The site on this target, a superoxide dismutase family protein from Erythrobacteraceae, poses a mixed chemical problem. Its strands and loops present prolines, leucines and a phenylalanine among arginines and glutamates, so a binder must cover nonpolar surface while leaving nearby charges paired or in water.

Target sequence: MIRFAAPPALALLIAGCAALPPGGGSLGSADLRTSDGRNAGTATLVASGQGVALDVALMNVPAGTRAIHIHERGECTPPDFQSAGAHLNPEGRQHGLENPRGAHLGDLPNIEVRATGTTRARFPLPGSRESVLARIFDSSGAAVVVHQNADDNVTDPAGNAGGRIVCGVLRPS

The starting design is a 64-residue minibinder with two helices: QYYNSQNYEKNFEPYARLFFGNYVDKKREEGKKDFTPTPEDEKKFRKKFKKYMKEFRKEFEESQ

In silico complex, binder last:
Amino acid sequence: MIRFAAPPALALLIAGCAALPPGGGSLGSADLRTSDGRNAGTATLVASGQGVALDVALMNVPAGTRAIHIHERGECTPPDFQSAGAHLNPEGRQHGLENPRGAHLGDLPNIEVRATGTTRARFPLPGSRESVLARIFDSSGAAVVVHQNADDNVTDPAGNAGGRIVCGVLRPS
Amino acid sequence: QYYNSQNYEKNFEPYARLFFGNYVDKKREEGKKDFTPTPEDEKKFRKKFKKYMKEFRKEFEESQ
């Protein structure tokens, strides 16, 4: 009498599903709005190696080079979005990716918005996933803000970025 | 995506500086509070960071 061995590869096939959909990897998101309430797209916190990235998809945003930042308060009161407060800065640094005393955790490179008013960009955030999420989702929360001007990357406190034209509150998944 | 690929190249130095600052801060928090990076420390970090950003950019382009 011969018995059949169980197929040895079945358990390994289950473990081979490491490439999960991005939706399963969302750590938080923001619905972005313009000052007049139009849909301006989404920002999503996604896993990126051992850290976090901010994935941004814009629509209905004026074309050009625009500053984008994470702000320290999860509040987006139109039309000026001043309620979002300053740039997220838990380490007490100055503004600017090119500032030797910078940067804020919330400081990002400029985003290029296409002539269609759309763009997609992904920004790696410095620090561990746990540390970044704890700083974003503290008691004040956080917001994603797009500015009227480009960030000059050096001038404290806001890079001469001008008015706030898009805002969205980051919410944990 | 293709224009964002140009932005990654343009923004490499600002990003490298930002991530290097975080690296130094972590070293100081982990018990080397007077840690001062050498040029060799920065060179090694920048080499690894360039590799990380190349992979990060590729993953983003593939997600489009």
């Amino acid at each position: 009498m011969i018995r059949f061995a169980a197929p040895p590869a079945l358990a390994l096939l289950i473990a081979g599903c490491a490439a999960l959909p991005p939706g399963g990897g969302s750590l938080g998101s923001a619905d972005l709005r313009t000052s007049d309430g139009r849909n301006a797209g989404t920002a999503t916190l996604v896993a990126s190696g051992q850290g976090v990235a901010l994935d941004v998809a814009l629509m209905n945003v004026p074309a050009g080079t625009r500053a984008i930042h994470i702000h320290e308060r999860g509040e987006c009161t139109p039309p000026d979005f001043q309620s979002a407060g300053a740039h997220l800065n838990p380490e007490g640094r100055q503004h600017g990716l090119e500032n030797p005393r910078g940067a804020h955790l919330g400081d990002l490179p400029n985003i290029e918005v296409r002539a269609t008013g759309t763009t997609r960009a992904r920004f790696p955030l410095p620090g561990s996933r746990e540390s970044v999420l704890a700083r974003i989702f503290d008691s004040s929360g956080a917001a994603v803000v797009v500015h009227q001007n480009a960030d000059d990357n050096v001038t404290d406190p806001a890079g001469n970025a001008g008015g706030r034209i898009v805002c969205g509150v980051l919410r944990p998944s | 995506q293709y224009y964002n690929s140009q932005n990654y190249e343009k923004n490499f130095e600002p990003y490298a500086r930002l991530f290097f600052g975080n690296y130094v801060d972590k070293k100081r928090e982990e018990g080397k509070k007077d840690f001062t990076p050498t040029p060799e420390d920065e060179k090694k970090f920048r080499k690894k960071f360039k590799k990380y950003m190349k992979e990060f950019r590729k993953e983003f382009e593939e997600s489009q």

All structures and effects on binding here are computed, and are presumably sensible estimates rather than measurements. Each variant is compared with the parent, the best design so far, and its replacements are carried forward only if it becomes the new parent.

## Variant 1: Y15F, L18K, Y52N

With Y15F, L18K and Y52N together, predicted affinity is far lower. In the parent's first helix, Y15 rests on target P109, F123 and P124, and L18 on target L97 and P126. In its second, Y52 touches target P124 and hydrogen-bonds to S48. The variant cannot be placed reliably, and no single replacement can be blamed.

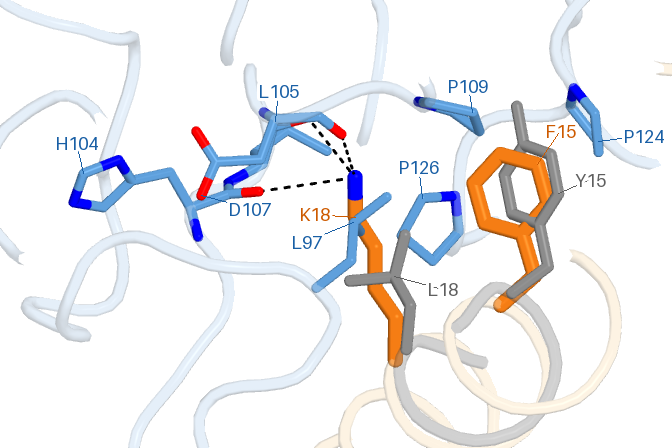
L18K and Y15F, with old side chains gray, new ones orange, and target residues including L97, P109, P124 and P126 blue. Dashes in these pictures mark polar contacts in a single prediction; the text goes by what most predictions agree on, which may be fewer bonds.

## Variant 2: Y15E

Y15E alone sends computed binding sharply down, leaving no dependable pose. The binder probably suffers from trading an aromatic ring for a carboxylate, which is costly to strip of water against target P109, F123 and P124.

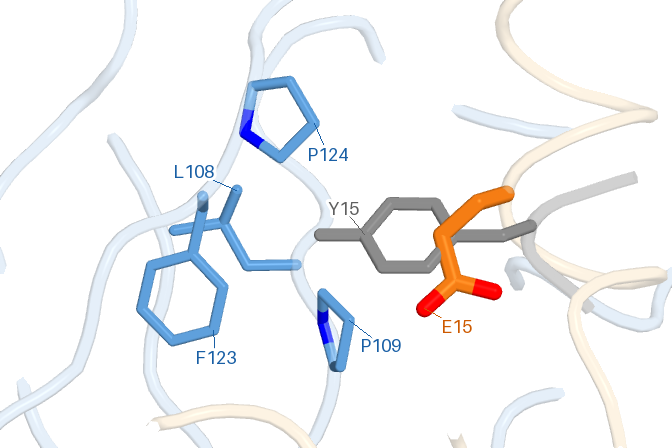
Y15E beside target L108, P109, F123 and P124.

## Variant 3: P14Q

P14Q, in the first helix, brings a large predicted gain and becomes the parent. Proline touches only target L97, whereas glutamine also lies against E98 and hydrogen-bonds to it. That bond may help, as may removing a proline from a helix. Elsewhere, binder S5 gains hydrogen bonds to target T119 and R120, while some contacts disappear, including the bond from binder Y52 to target S48.

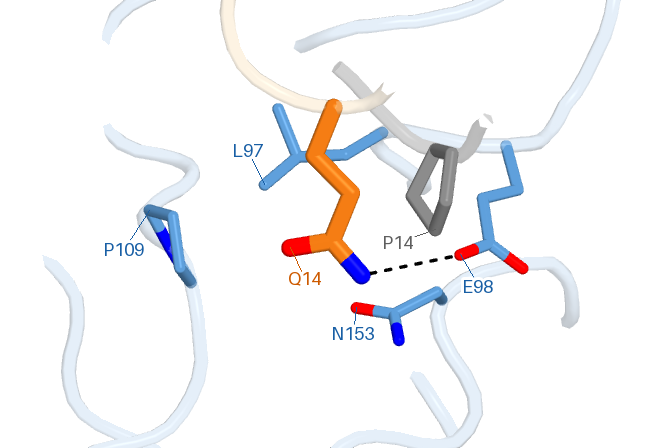
P14Q with target L97, E98, P109 and N153.

## Variant 4: S5H

Predicted affinity decreases with S5H. At the start of the first helix, serine hydrogen-bonds to target T119 and the backbone of R120, while histidine keeps no lasting contact. Its ring may be too bulky to sit so close to the target strand.

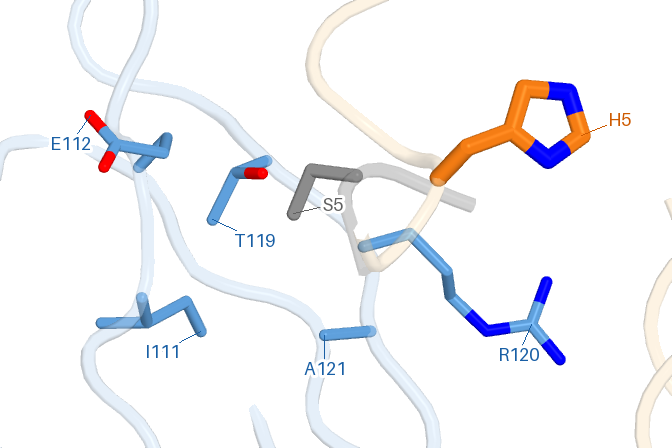
S5H near target T119, R120 and A121.

## Variant 5: S5W, Y15H, Y52M

Combining S5W, Y15H and Y52M gives a large predicted loss, with no reliable placement. The binder gives up its hydrogen-bonding serine, changes the ring over target P109 and P124, and alters a marginal contact with P124. These effects cannot be separated.

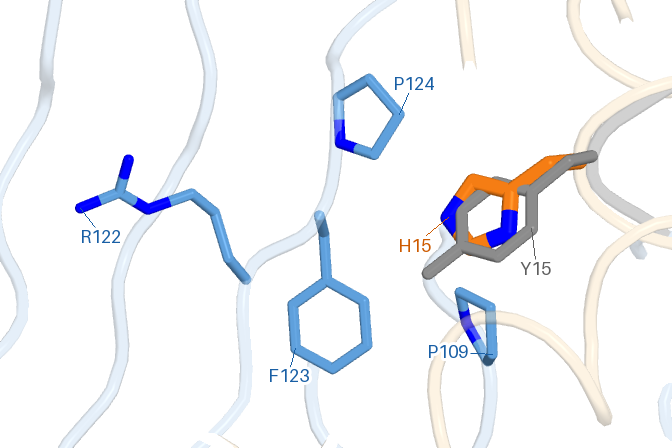
Y15H with target P109, R122, F123 and P124.

## Variant 6: F60Y

With F60Y, in the second helix, predicted affinity is higher, and this variant becomes the parent. Phenylalanine lies against target R120 and R122, and tyrosine against R122 alone. A hydroxyl may suit these polar surroundings, but the contacts do not explain the gain.

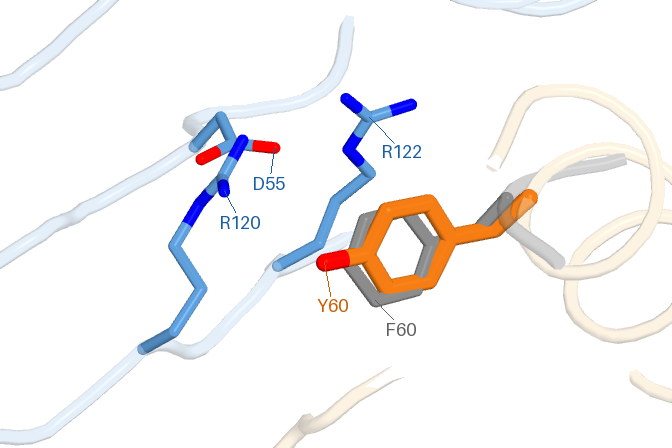
F60Y beside target D55, R120 and R122.

## Variant 7: N7W

N7W makes computed binding go down steeply. Asparagine has no stable partner on the target, while tryptophan reaches P109. However, the binder shifts, and its Y3 leaves target R114, T119 and R120. In this parent, accommodating the large ring seems to cost more than it returns.

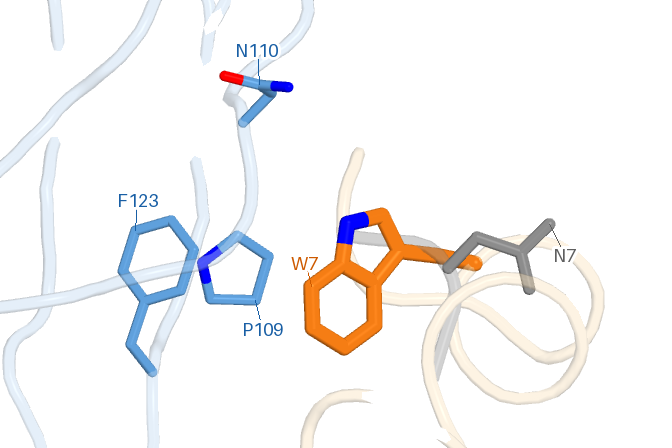
N7W with target P109, N110 and F123.

## Variant 8: Y15F

On its own, Y15F leaves predicted affinity much lower. Phenylalanine keeps tyrosine's contacts with target P109 and P124 and adds F123, so local packing does not explain the loss. The cause may be the accompanying shift, which again pulls binder Y3 from its partners.

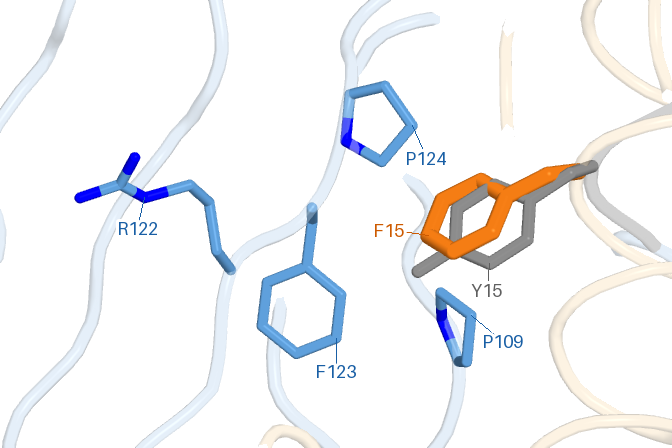
Y15F against target P109, R122, F123 and P124.

## Variant 9: Y3F, Y15P, Y52H

A large predicted loss follows Y3F, Y15P and Y52H. In the parent, these tyrosines span the site from target R114 to P124, but the variant finds no trustworthy pose. Proline at binder position 15 is a plausible culprit, removing an aromatic ring and straining a helix, though it is not tested alone.

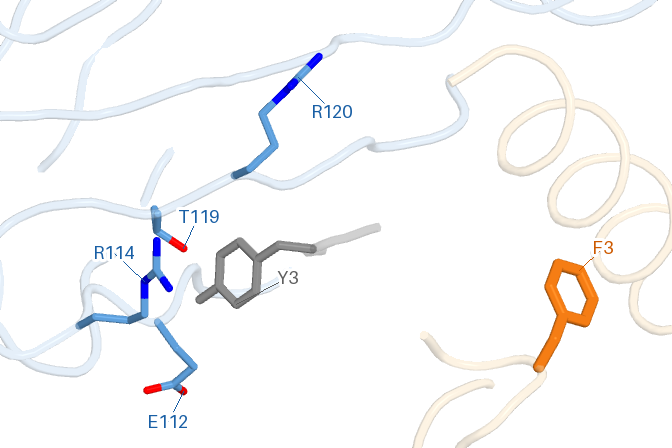
Y3F, laid onto the earlier design's pose, with target E112, R114, T119 and R120.

## Variant 10: Y3D

Y3D leaves predicted affinity about the same, and the parent stays. In the binder's opening loop, tyrosine lies against target R114, T119 and R120. Aspartate keeps the R120 contact and forms a salt bridge with R114, so charge pairing apparently compensates for the missing ring.

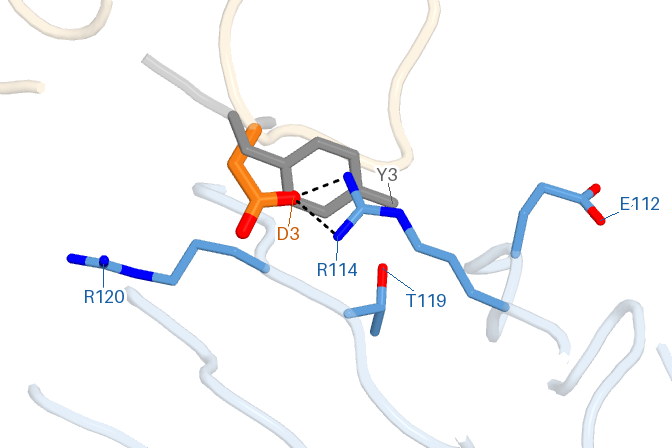
Y3D among target E112, R114, T119 and R120.

## Variant 11: N4R, Y52I, S63F

With N4R, Y52I and S63F, predicted affinity decreases greatly. Binder position 4 loses its hydrogen bond to the backbone of target R122, and binder S5 loses bonds too. Isoleucine meets target I14 instead of grazing P124, while binder position 63 still only brushes target R122. Loosening of the binder's N-terminal end may matter, but no replacement is isolated.

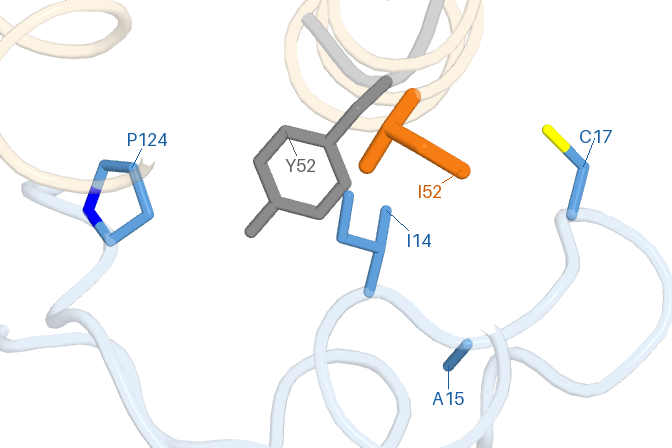
Y52I with target I14, A15, C17 and P124.

## Variant 12: N11Q

Computed binding goes far down with N11Q. Both amides touch target P109, but the binder moves and its Y3 contacts disappear. One extra methylene may be enough to upset the spacing between helix and target.

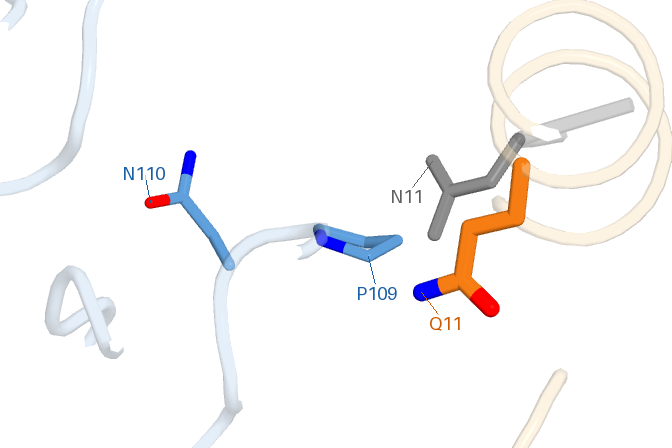
N11Q beside target P109 and N110.

## Variant 13: L18Y

L18Y produces a large predicted loss. Tyrosine keeps leucine's contacts with target L97 and P126, adds A103 and L105, and hydrogen-bonds to the backbone of H104 and L105. Binder R17 also pairs with target E98. Yet the pose changes and binder Y3 loses its partners, suggesting that local gains come at the expense of overall fit.

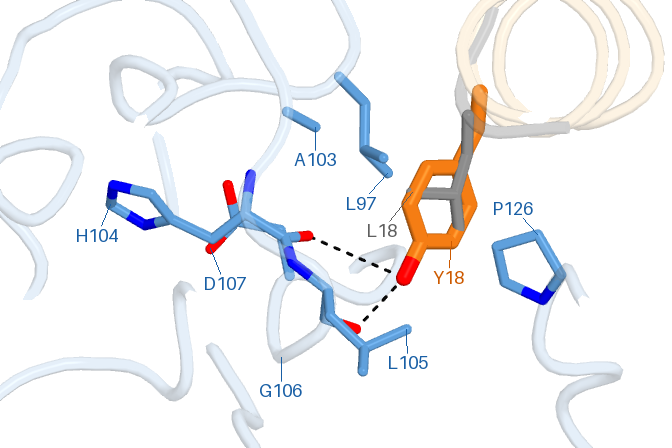
L18Y among target L97, A103, H104, L105 and P126.

## Variant 14: N7W, E29K, K32E

Predicted affinity is much lower with N7W, E29K and K32E. None of the original residues holds a steady target contact. Now binder W7 touches target P109 and F123, binder K29 pairs with target E91 but approaches the positive R135, and binder E32 stays free. The binder shifts and loses hydrogen bonds from its S5. Since N7W alone also fares badly, the charge reversals need not be responsible.

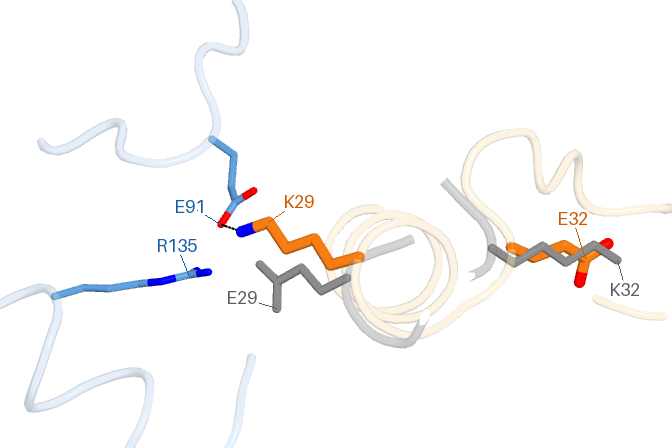
E29K and K32E with target E91 and R135.

## Variant 15: Q6E, N7W, Y15F

With Q6E, N7W and Y15F, predicted affinity increases, and all three enter the parent. Binder position 6 gives up its contact with target F123. The previously unengaged position 7 now lies on target A121 and F123 and hydrogen-bonds to the backbone of N110. Binder F15 adds target F123 to P109 and P124.

The binder shifts and its Y3 contacts go again, but this time its Y2 meets target R120 and its K10 forms a salt bridge with target E112. Two replacements that each lose alone thus belong to a favorable set. Perhaps Q6E frees room around target F123 for both rings, although no variant isolates its role.

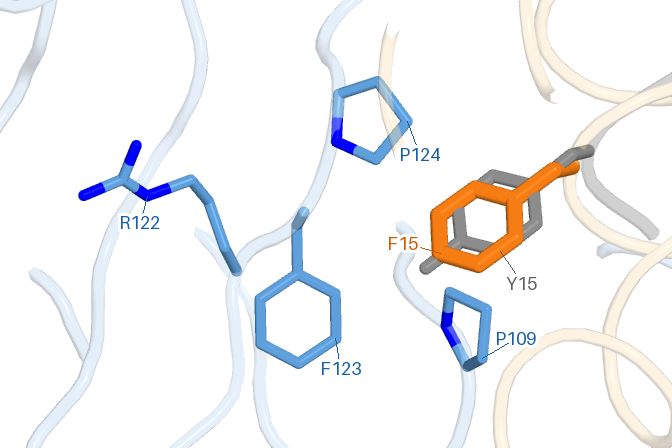
Y15F alongside target P109, R122, F123 and P124.

## Variant 16: F15S

F15S drives computed binding sharply down. Serine keeps none of the ring's contacts with target P109, F123 and P124. The binder repositions, its W7 leaving target N110 and A121 for L97, which suggests that the ring at position 15 anchors the helix.

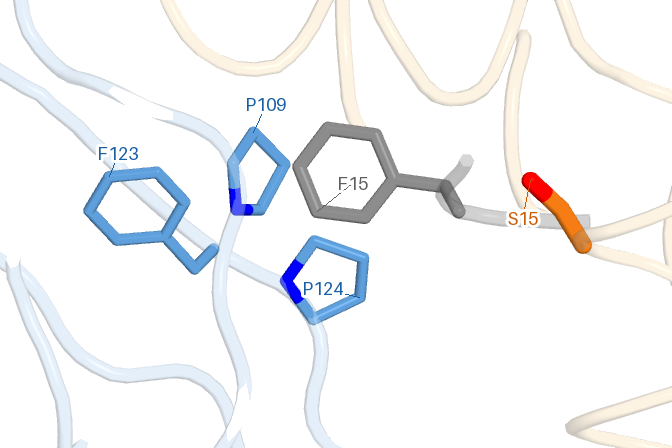
F15S with target P109, F123 and P124.

## Variant 17: E29K

Predicted affinity is essentially unchanged by E29K, which is not kept. The binder's glutamate sits near the like charge of target E91. Lysine makes a salt bridge there but nears target R135, plausibly exchanging one repulsion for another.

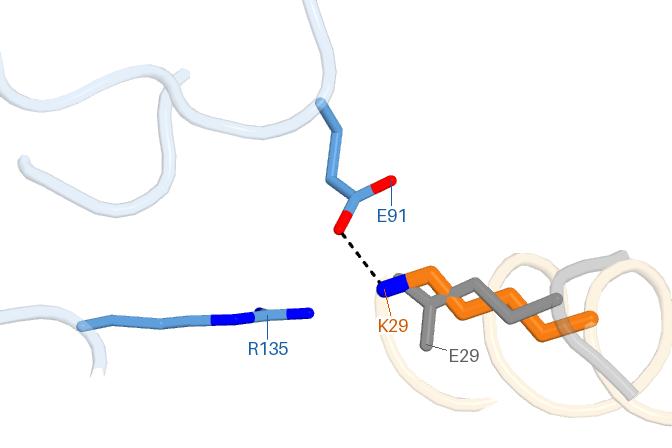
E29K near target E91 and R135.

## Variant 18: D34N

With D34N, computed binding holds about level, and the parent remains. Neither side chain engages the target from this binder loop, so the charge probably matters little.

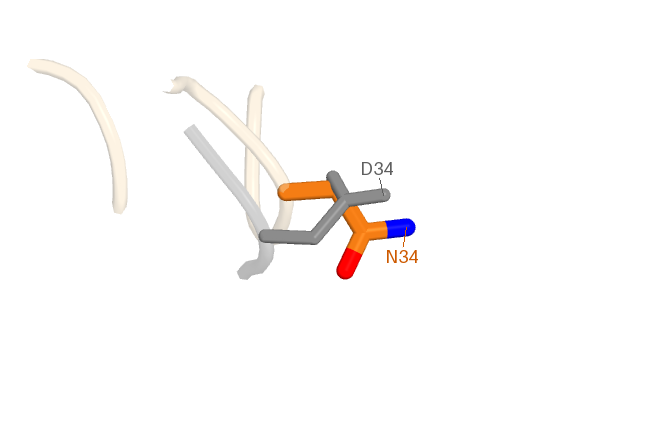
D34N, with no target residue close enough to be drawn.

## Variant 19: V24I

V24I brings no clear predicted gain or loss and is not retained. Neither residue makes a lasting target contact from this spot on the first helix, so the added carbon presumably has nothing to cover.

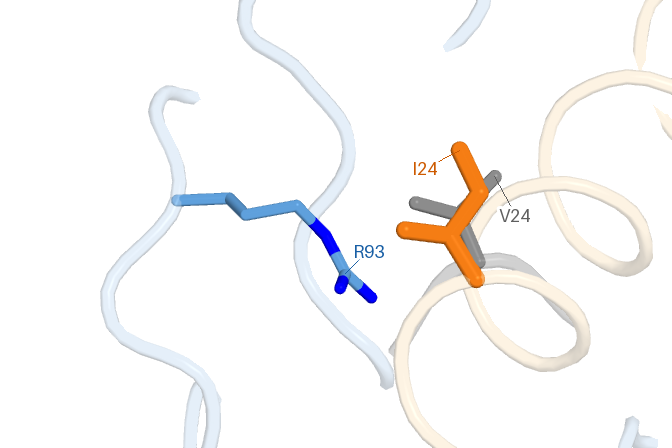
V24I with target R93.

## The final design

The best design overall is variant 15, which carries Q6E, N7W, P14Q, Y15F and F60Y. Its predicted affinity is far higher than the starting design's, and its interface is modelled with confidence.

Final sequence: QYYNSEWYEKNFEQFARLFFGNYVDKKREEGKKDFTPTPEDEKKFRKKFKKYMKEFRKEYEESQ

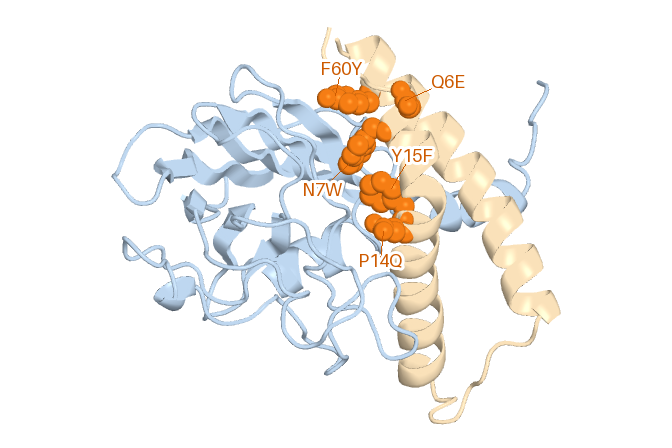
The whole final complex, with the target pale blue, the binder pale orange, and side chains that differ from the start as orange spheres.

The predictions favor a nonpolar core over target L97, P109 and the stretch from F123 to P126. Binder position 15 calls for an aromatic ring, either tyrosine or, alongside E6 and W7, phenylalanine. Leucine is preferred to tyrosine at 18, and asparagine to glutamine at 11. Binder F19, Y52, M53 and F56 complete the packing around target P124, though none is varied alone.

At the rim, the predictions favor polar partners: glutamine at binder position 14 for target E98, and tyrosine at 60 against target R122. Salt bridges from binder K10 and D25 to target E112 and R93, respectively, are present but untested. The replacements tried at binder positions 24, 29 and 34 make little difference alone.

The changes to avoid are a charged or small residue at binder position 15, a bulky one at 5, and N7W or Y15F in isolation. Extra contacts are no guarantee of a predicted gain here, so each side chain is best judged together with its neighbors and the pose they produce.